The target is a C-methyltransferase domain-containing protein from the Cyanobacteriota/Melainabacteria group, possibly just one domain of it. The binder is a 121-residue nanobody, numbered sequentially rather than by an antibody scheme.

Target sequence: MIKGIKMQYFEEFLKKINFEKQLKKMAKVYKNKKILIYGAGSFYEVLHSNYDLSCLNIIGISDKNKTAGNVQTLYGYPAIKPGDIKKINPDVILVGLPDPIYLIEALKIDYSGIKIAPLVNKDRIEFLREILKI

Starting design: QVQLVESGGGLVQAGGSLRLSCAASGFTISNRFIHWYRQAPGKEREWVAAINGRIGYTHYADSVKGRFTISRDNAKNTVYLQMNSLKPEDTAVYYCNVYGTRSLGSRSEYWGQGTQVTVSS

Folding the sequences together gives this model.
């Protein structure tokens, strides 16, 4: 019951921020970029179930818990152990959390030299900051 | 309707080679990861390899790395598995697979019927 309420909240959040429109813009911004998704929890599960991410060049998915072991695939992507991310060398890591700020800062330390950005932006100003990177 | 059809299996001696095909219909492979799995008698199905149809990015299980090569031909909407240096432990039914998304239909995964590969010593 609590799980079902949380899932519905995520669905409504994604509609409120018009994630479909953000996704179309990201496909243009990250054209020809190799993308790794980081964060494969319940928020990403809802996002993946409700939106078609095939417009993005996703090469794999990683999560500190779900892909740390012998999992080979997750959500139809190759599951990438966190320790293998530098070897995979994606052009960008997109963080699949609703509030990713803390995780983004941690990933910048661990994967310096790789662009780290949110998969989901809460508003237009946050999105413009990410795509314009001054 | 989404459909995956494997072909190219057969009997081969150890050290030999085979090329498997996975013909896809009802969707374009250029937008998806396509996977190969295999299942030996009495064992659980195991993942073998994957290819991103859009950019050709590939990933392999450790047990086949260096011996198997996955590739695609988007014009034919087909994925291939070139299997070299085959060993008796490679004997299995080989399946291709695509993960379901809202745009593909209601199933969580789509599987082909499989093609038998038998490697004799």
């Amino acid at each position: 019951m609590i799980k079902g309420i949380k899932m519905q909240y995520f669905e409504e959040f994604l509609k409120k921020i018009n994630f479909e429109k953000q996704l179309k813009k990201m496909a243009k911004v990250y054209k020809n970029k190799k993308i790794l998704i980081y964060g494969a929890g319940s928020f990403y599960e809802v996002l993946h179930s409700n939106y078609d991410l095939s417009c993005l060049n996703i090469i794999g998915i990683s999560d500190k818990n779900k892909t740390a072991g012998n999992v080979q695939t997750l959500y139809g992507y190759p599951a990438i152990k966190p320790g293998d991310i530098k070897k995979i060398n994606p052009d960008v890591i997109l963080v699949g959390l609703p509030d990713p700020i803390y995780l983004i800062e941690a990933l910048k330390i661990d994967y310096s030299g790789i662009k780290i950005a949110p998969l989901v932006n809460k508003d237009r100003i946050e999105f413009l900051r990410e795509i314009l990177k001054i | 309707q989404v459909q995956l059809v494997e072909s190219g299996g057969g009997l081969v001696q150890a050290g030999g080679s085979l090329r498997l095909s996975c013909a896809a219909s009802g969707f374009t492979i250029s937008n998806r990861f396509i996977h190969w799995y295999r299942q030996a008698p009495g064992k659980e199905r195991e993942w073998v390899a994957a290819i991103n149809g859009r950019i050709g990015y590939t990933h392999y299980a450790d047990s086949v790395k260096g011996r198997f090569t996955i590739s695609r031909d988007n014009a034919k909407n087909t994925v291939y598995l070139q299997m070299n240096s085959l060993k008796p432990e490679d004997t299995a039914v080989y399946y291709c697979n695509v993960y379901g998304t809202r745009s593909l239909g209601s199933r969580s995964e789509y599987w082909g019927q499989g093609t038998q590969v038998t490697v004799s010593s």

Every structure and binding effect described here is computed, not measured.

The starting design sits mostly on target loops. In CDR1, Phe33 lies against the target's Ile59, Tyr77 and Pro78, His35 hydrogen-bonds to the backbone of target Gly76, and Arg32 forms a salt bridge with target Asp52. CDR2 follows the target from Ser54 to Ile59, while the framework's Tyr37 and Trp47 meet target Thr73. In CDR3, Tyr99 rests on the target's His48, Tyr75 and Gly76, and Arg102 and Ser103 reach target Asn50 and Asp52, respectively.

## Variant 1: tyrosines in CDR2 and CDR3

With Y57M and Y99I, the nanobody is predicted to bind far worse than the starting design. Its Tyr57 had covered the target's Ile59 and Ile88, and its Tyr99 the patch around target His48. The variant cannot be placed reliably, so its contacts are unknown. Both replacements are hydrophobic but lack a flat ring, which may matter at either site.

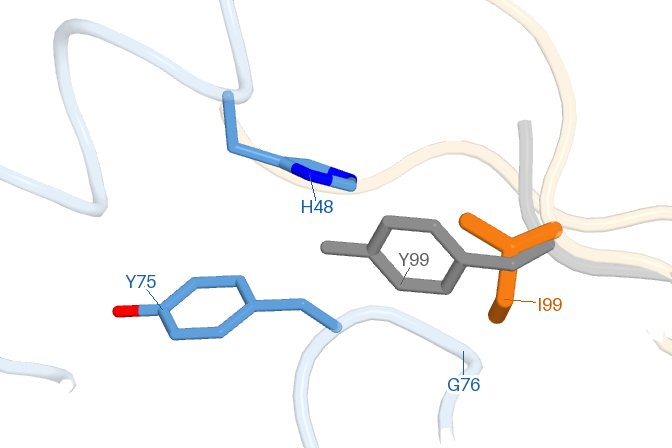
Y99I, laid onto the earlier design's pose, by target His48, Tyr75 and Gly76, with the old side chain gray, the new one orange and target residues blue. In every panel, a dashed line is a polar contact in that particular model; a bond that most other predictions lack is treated as absent in the text.

## Variant 2: two CDR3 positions

Pairing Y99I with R102N is predicted to impair binding greatly, and the starting design stays. The nanobody gives up the Tyr99 ring and the arginine that bonded to the backbone of target Asn50, and again no dependable pose emerges. Suspicion falls on the shared Y99I, although neither variant isolates it.

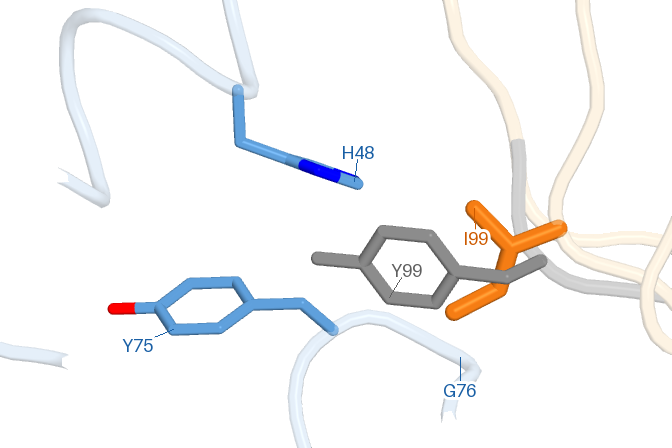
Y99I, laid onto the earlier design's pose, near target His48, Tyr75 and Gly76.

## Variant 3: smaller residues in CDR1 and CDR3

N31G and R102A together are predicted to improve binding, and both are carried forward. Nanobody position 31 only grazes target Ser54, before and after. Ala102 loses the arginine's hydrogen bond but still touches target Asn50. The nanobody's Ser103 now sits snugly against target Asp52, while its Arg32 stops bonding to target Ser54. A short side chain may let CDR3 settle closer, but the glycine could also contribute.

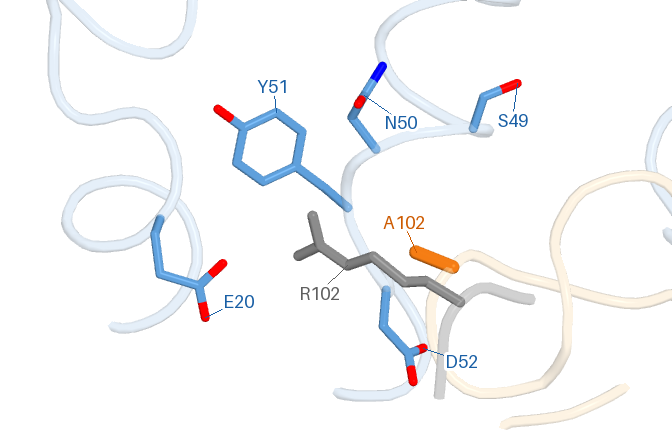
R102A beside target Ser49, Asn50, Tyr51 and Asp52.

## Variant 4: a polar residue in CDR2

Computed binding goes down sharply with I55S, so variant 3 remains the best design so far. The nanobody's Ile55 lay against target Asn57. Serine hydrogen-bonds to that residue instead, but the nanobody's Arg54 loses its own bond to it. One polar contact is thus traded for another, apparently at the cost of the isoleucine's packing.

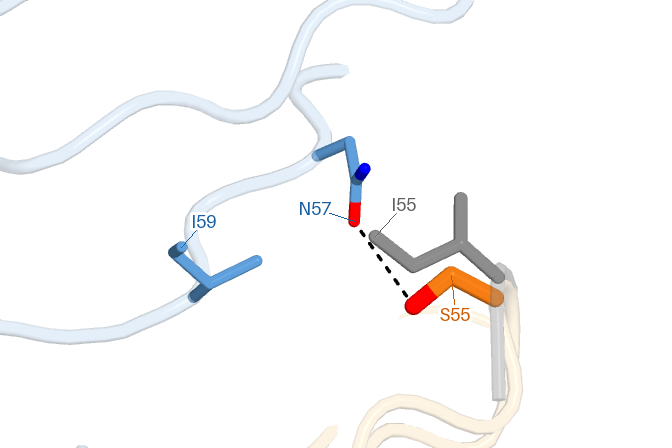
I55S next to target Asn57 and Ile59.

## Variant 5: side chains near target Ser54

The variant carrying G31K and R54Q is far inferior by the score and is dropped. The nanobody's Arg54 had bonded to target Asn57 and the backbone of target Ser54 while leaning on target Cys55. Glutamine is shorter and uncharged, and lysine adds bulk where the nanobody's Gly31 skimmed the target. With no trustworthy pose, either could be responsible.

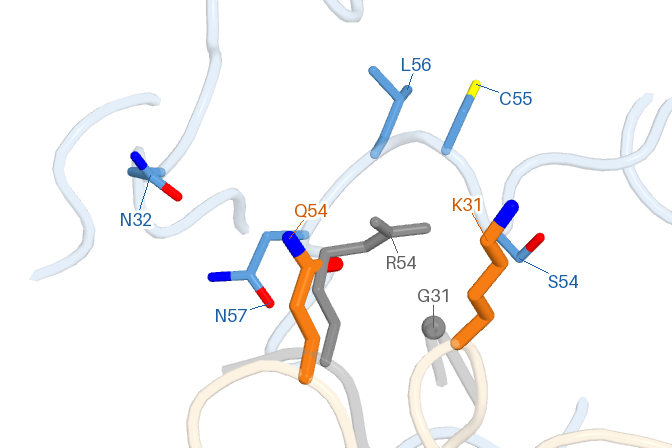
R54Q and G31K near target Ser54, Cys55, Leu56 and Asn57.

## Variant 6: an isomer in CDR2

I55L is predicted to bind worse than variant 3 and is not kept. Leucine still touches target Asn57, but the nanobody's Tyr57 loses contact with target Lys34. Since the two side chains match in size and hydrophobicity, shape is the likely issue. Isoleucine branches closer to the backbone and may support its neighbors in a way that neither leucine nor serine does.

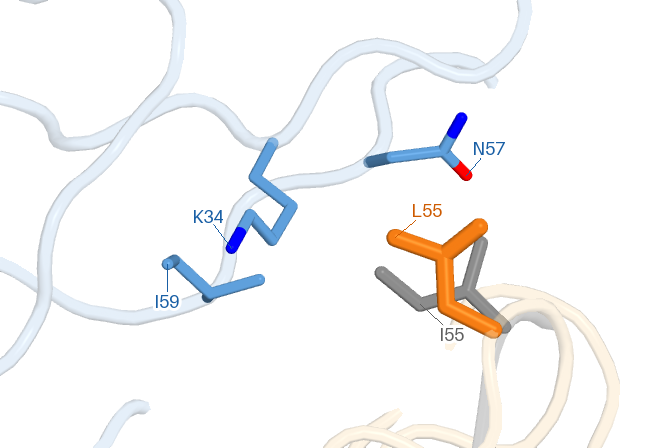
I55L with target Lys34, Asn57 and Ile59.

## Variant 7: a ring and a charge

F33M combined with R54E sends computed binding far down, leaving variant 3 in place. The nanobody's Phe33 had nestled among target Ile58, Ile59, Tyr77 and Pro78, and methionine lacks its rigid face. Glutamate cannot donate the hydrogen bonds that the nanobody's Arg54 supplied. Either loss is plausible, but the pose is too uncertain to tell.

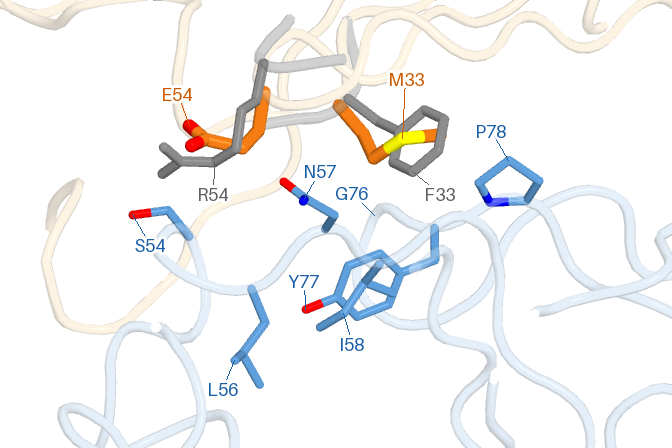
F33M and R54E, laid onto the earlier design's pose, near target Ser54, Asn57, Ile58, Tyr77 and Pro78.

## Variant 8: neighbors in CDR1

G31S with R32Y is predicted to impair binding, and the pair is set aside. The nanobody's Ser31 brushes target Ser54 just as glycine did. Its Tyr32 finds no lasting partner, whereas arginine had a salt bridge with target Asp52. Losing that charge pair is the likelier cause, though the serine is not tested separately.

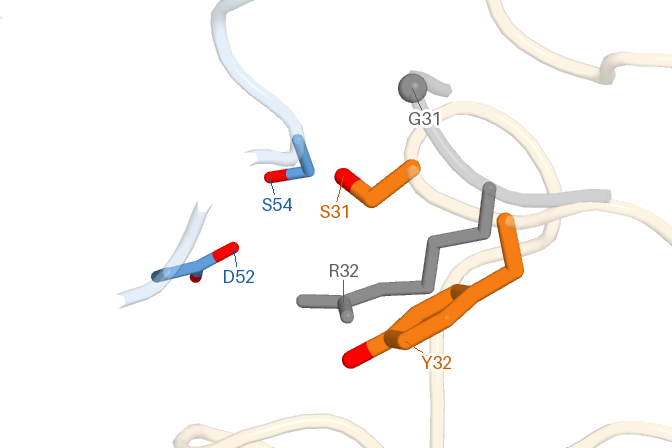
R32Y and G31S near target Asp52 and Ser54.

## Variant 9: an amide in CDR3

T101N is predicted to bind better and becomes the best design so far. The nanobody's Thr101 made only glancing contact with target His48 and Asp52. Asparagine, whose amide reaches farther, hydrogen-bonds to that aspartate, and the backbone of nanobody Gly100 gains a bond to target His48. Meanwhile, nanobody Arg32 loses its salt bridge. CDR3 seems to take over target Asp52 from CDR1, with a net benefit.

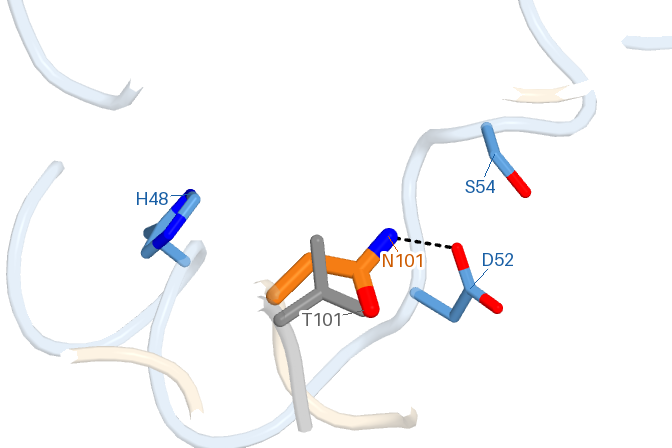
T101N among target His48, Asp52 and Ser54.

## Variant 10: the start of CDR3

Introducing Y99N and G100D makes the design far inferior to variant 9 by the score, and neither is kept. The nanobody's Asn99 reaches target Gly76 but not His48 or Tyr75, and its Asp100 lacks the glycine's backbone bond to target His48. The disruption spreads: nanobody Asn101 and Ser103 lose their bonds to target Asp52, and nanobody Ala102 leaves target Asn50. The ring, the glycine or both probably position the whole loop.

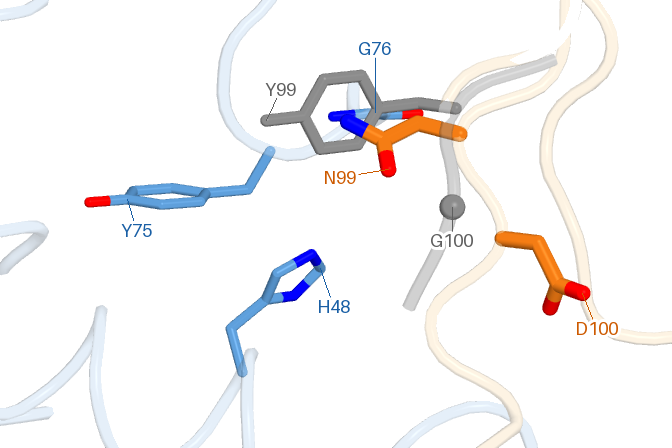
Y99N and G100D by target His48, Tyr75 and Gly76.

## Variant 11: the far end of CDR2

H59V leaves computed binding about the same, so histidine stays. The nanobody's His59 bonded to the backbone of target Ile59 and touched target Pro78, and valine keeps only the proline contact. The hydrogen bond appears to add little, or a nonpolar side chain makes up for it.

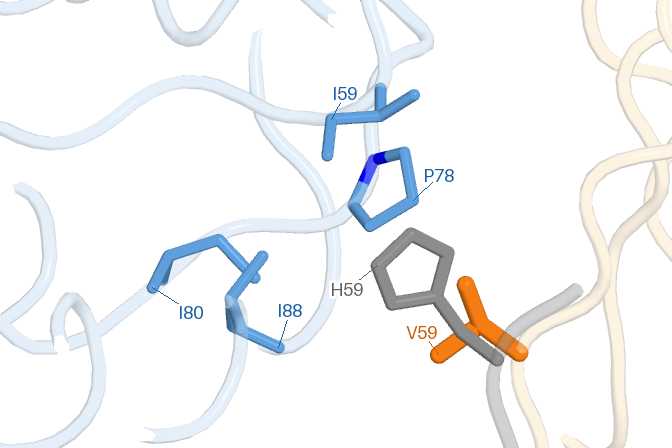
H59V near target Ile59, Pro78, Ile80 and Ile88.

## Variant 12: a hydroxyl in CDR1

With F33Y alone, the nanobody is predicted to bind worse than variant 9, which stands. Tyrosine keeps the ring's contacts with target Ile59, Tyr77 and Pro78 and adds a hydrogen bond to the backbone of target Ile59. The contacts therefore do not explain the decline. Burying a hydroxyl may cost more than its bond repays.

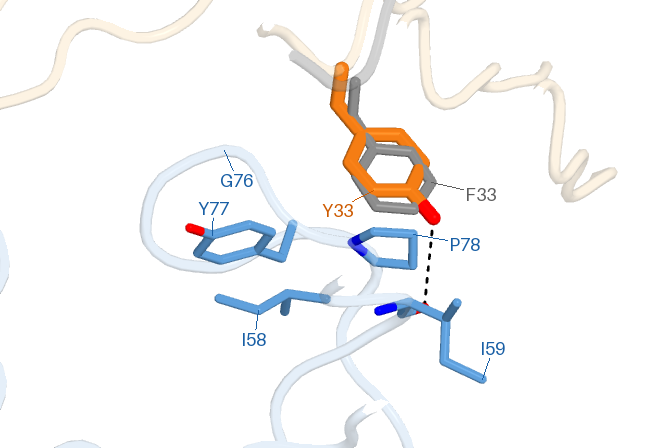
F33Y against target Ile59, Tyr77 and Pro78.

## Variant 13: a hydroxyl and an acid

F33Y plus G105D is predicted to impair binding severely and is discarded. The nanobody's Tyr33 behaves as before, and its position 105 has no stable target contact as either residue. Nanobody Ser106 gains a bond to target Ser49, while nanobody Ser103 loses its close fit against target Asp52. The drop exceeds that of F33Y alone, implicating G105D. Aspartate may restrict the loop's shape or be repelled by the target's acidic residues.

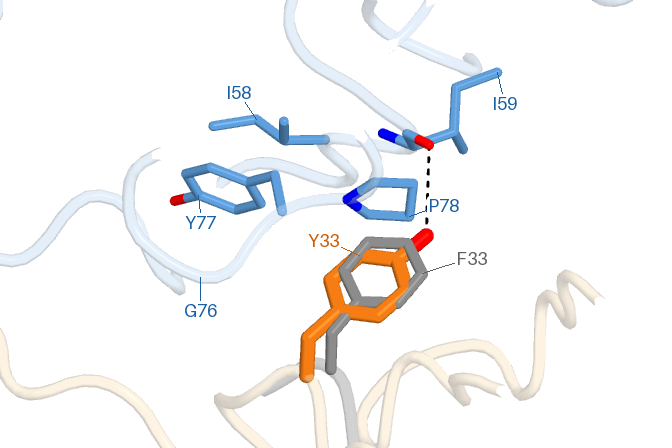
F33Y with target Ile58, Ile59, Gly76, Tyr77 and Pro78.

## Variant 14: an amide in CDR1

Computed binding goes down steeply with F33Q, and phenylalanine is retained. Glutamine still meets target Tyr77 and Pro78 but no longer target Ile59. Farther away, the nanobody's Arg107 loses a salt bridge with target Glu45. Together with the milder decline for tyrosine, this suggests that the site prefers a wholly nonpolar ring.

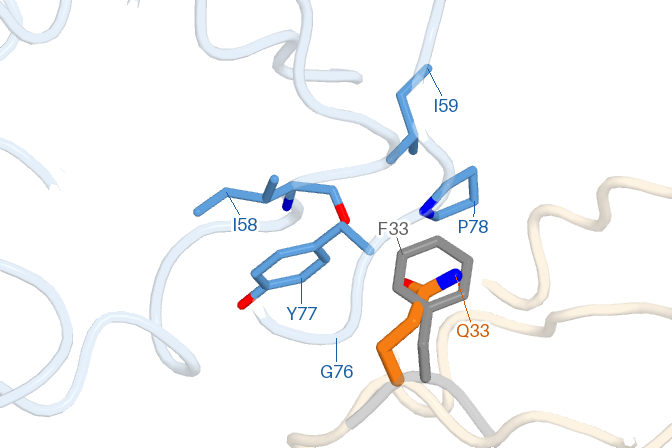
F33Q facing target Ile59, Tyr77 and Pro78.

## Variant 15: rings in CDR1 and CDR3

R32Y together with S106P is superior to variant 9 by the score, and both are carried forward. The nanobody's Pro106 preserves the serine's backbone bond to target His48 and its contact with target Ser49, and also presses against that histidine. Proline may stiffen the loop in a useful shape, though the pair is not separated. Nanobody position 32 holds no steady contact before or after. Unlike in variant 8, the arginine has no salt bridge to lose, which may explain why R32Y is now tolerated.

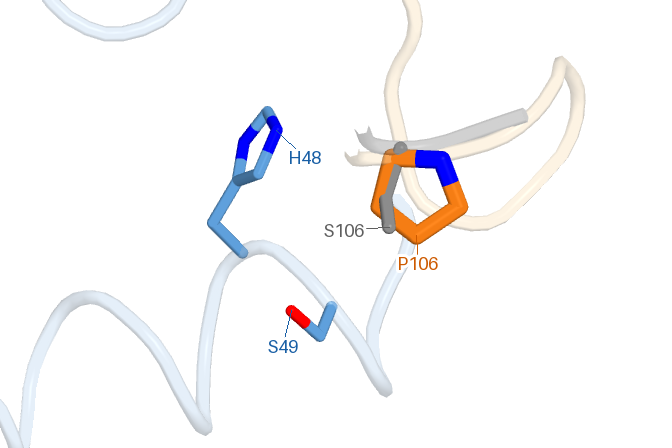
S106P beside target His48 and Ser49.

## Variant 16: a glycine in CDR3

N101G is predicted to bind much worse than variant 15 and is not adopted. Glycine cannot make the asparagine's bond to target Asp52 and only grazes target His48. The nanobody's Pro106 also loses both its bond to that histidine and its packing there. As asparagine outperforms threonine too, its amide probably helps anchor CDR3, while glycine may further loosen the loop.

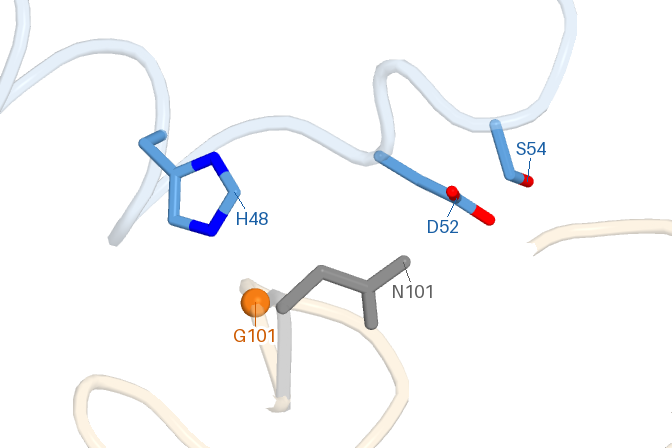
N101G near target His48, Asp52 and Ser54.

## Variant 17: a larger polar residue in CDR3

S103N is predicted to bind about as well as variant 15, so serine stays. Asparagine keeps the hydrogen bond to target Asp52 and adds packing against it, but the nanobody's Pro106 no longer lies as closely on target His48. The two effects may cancel.

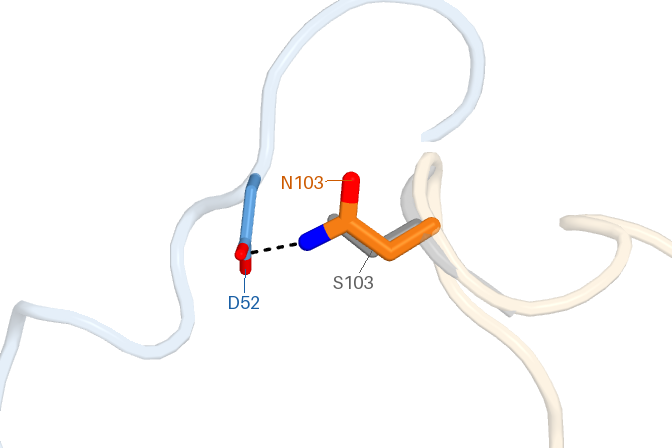
S103N next to target Asp52.

## The resulting design and what the target favors

Variant 15 is the best design overall, carrying N31G, R32Y, T101N, R102A and S106P. It is predicted to bind far better than the starting design, with a confidently modelled interface.

Final design: QVQLVESGGGLVQAGGSLRLSCAASGFTISGYFIHWYRQAPGKEREWVAAINGRIGYTHYADSVKGRFTISRDNAKNTVYLQMNSLKPEDTAVYYCNVYGNASLGPRSEYWGQGTQVTVSS

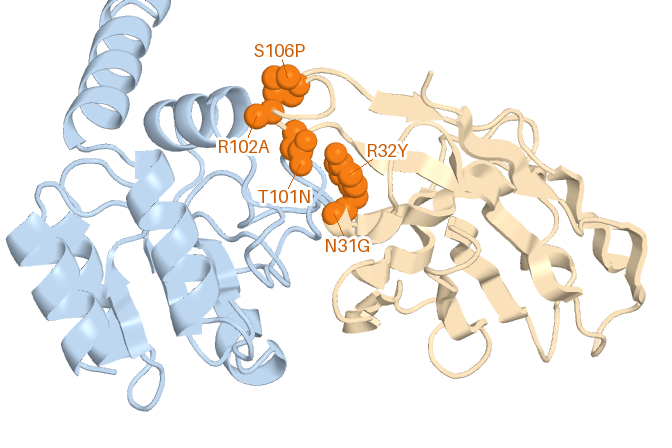
The whole final complex, with the target pale blue, the nanobody pale orange and the side chains that differ from the start as orange spheres.

The predictions favor a CDR3 that fits closely along the target from His48 to Asp52. Target Asp52 is served by neutral hydrogen-bond donors: asparagine at nanobody position 101, and serine or asparagine at 103. Target His48 bonds to the backbone of nanobody Gly100, Ala102 and Pro106, while nanobody Arg107 pairs with target Glu45. The nanobody's Tyr99 is worth keeping, as every variant without it scores far worse, though each carries a second substitution. Alanine at 102 and proline at 106 likewise have support only as parts of pairs.

On the target's Ile59, Tyr77 and Pro78, the predictions favor phenylalanine at nanobody position 33. Beside target Asn57 they favor isoleucine at 55 and, less certainly, arginine at 54. Nanobody position 59 accepts histidine or valine, and arginine at 32 appears dispensable once Asn101 engages target Asp52.

The changes to avoid in the nanobody are polar groups at 33, serine or leucine at 55, glycine at 101, and probably aspartate at 100 or 105. An added hydrogen bond is no guarantee of better computed binding, so each substitution should also be judged by the neighboring contacts it preserves.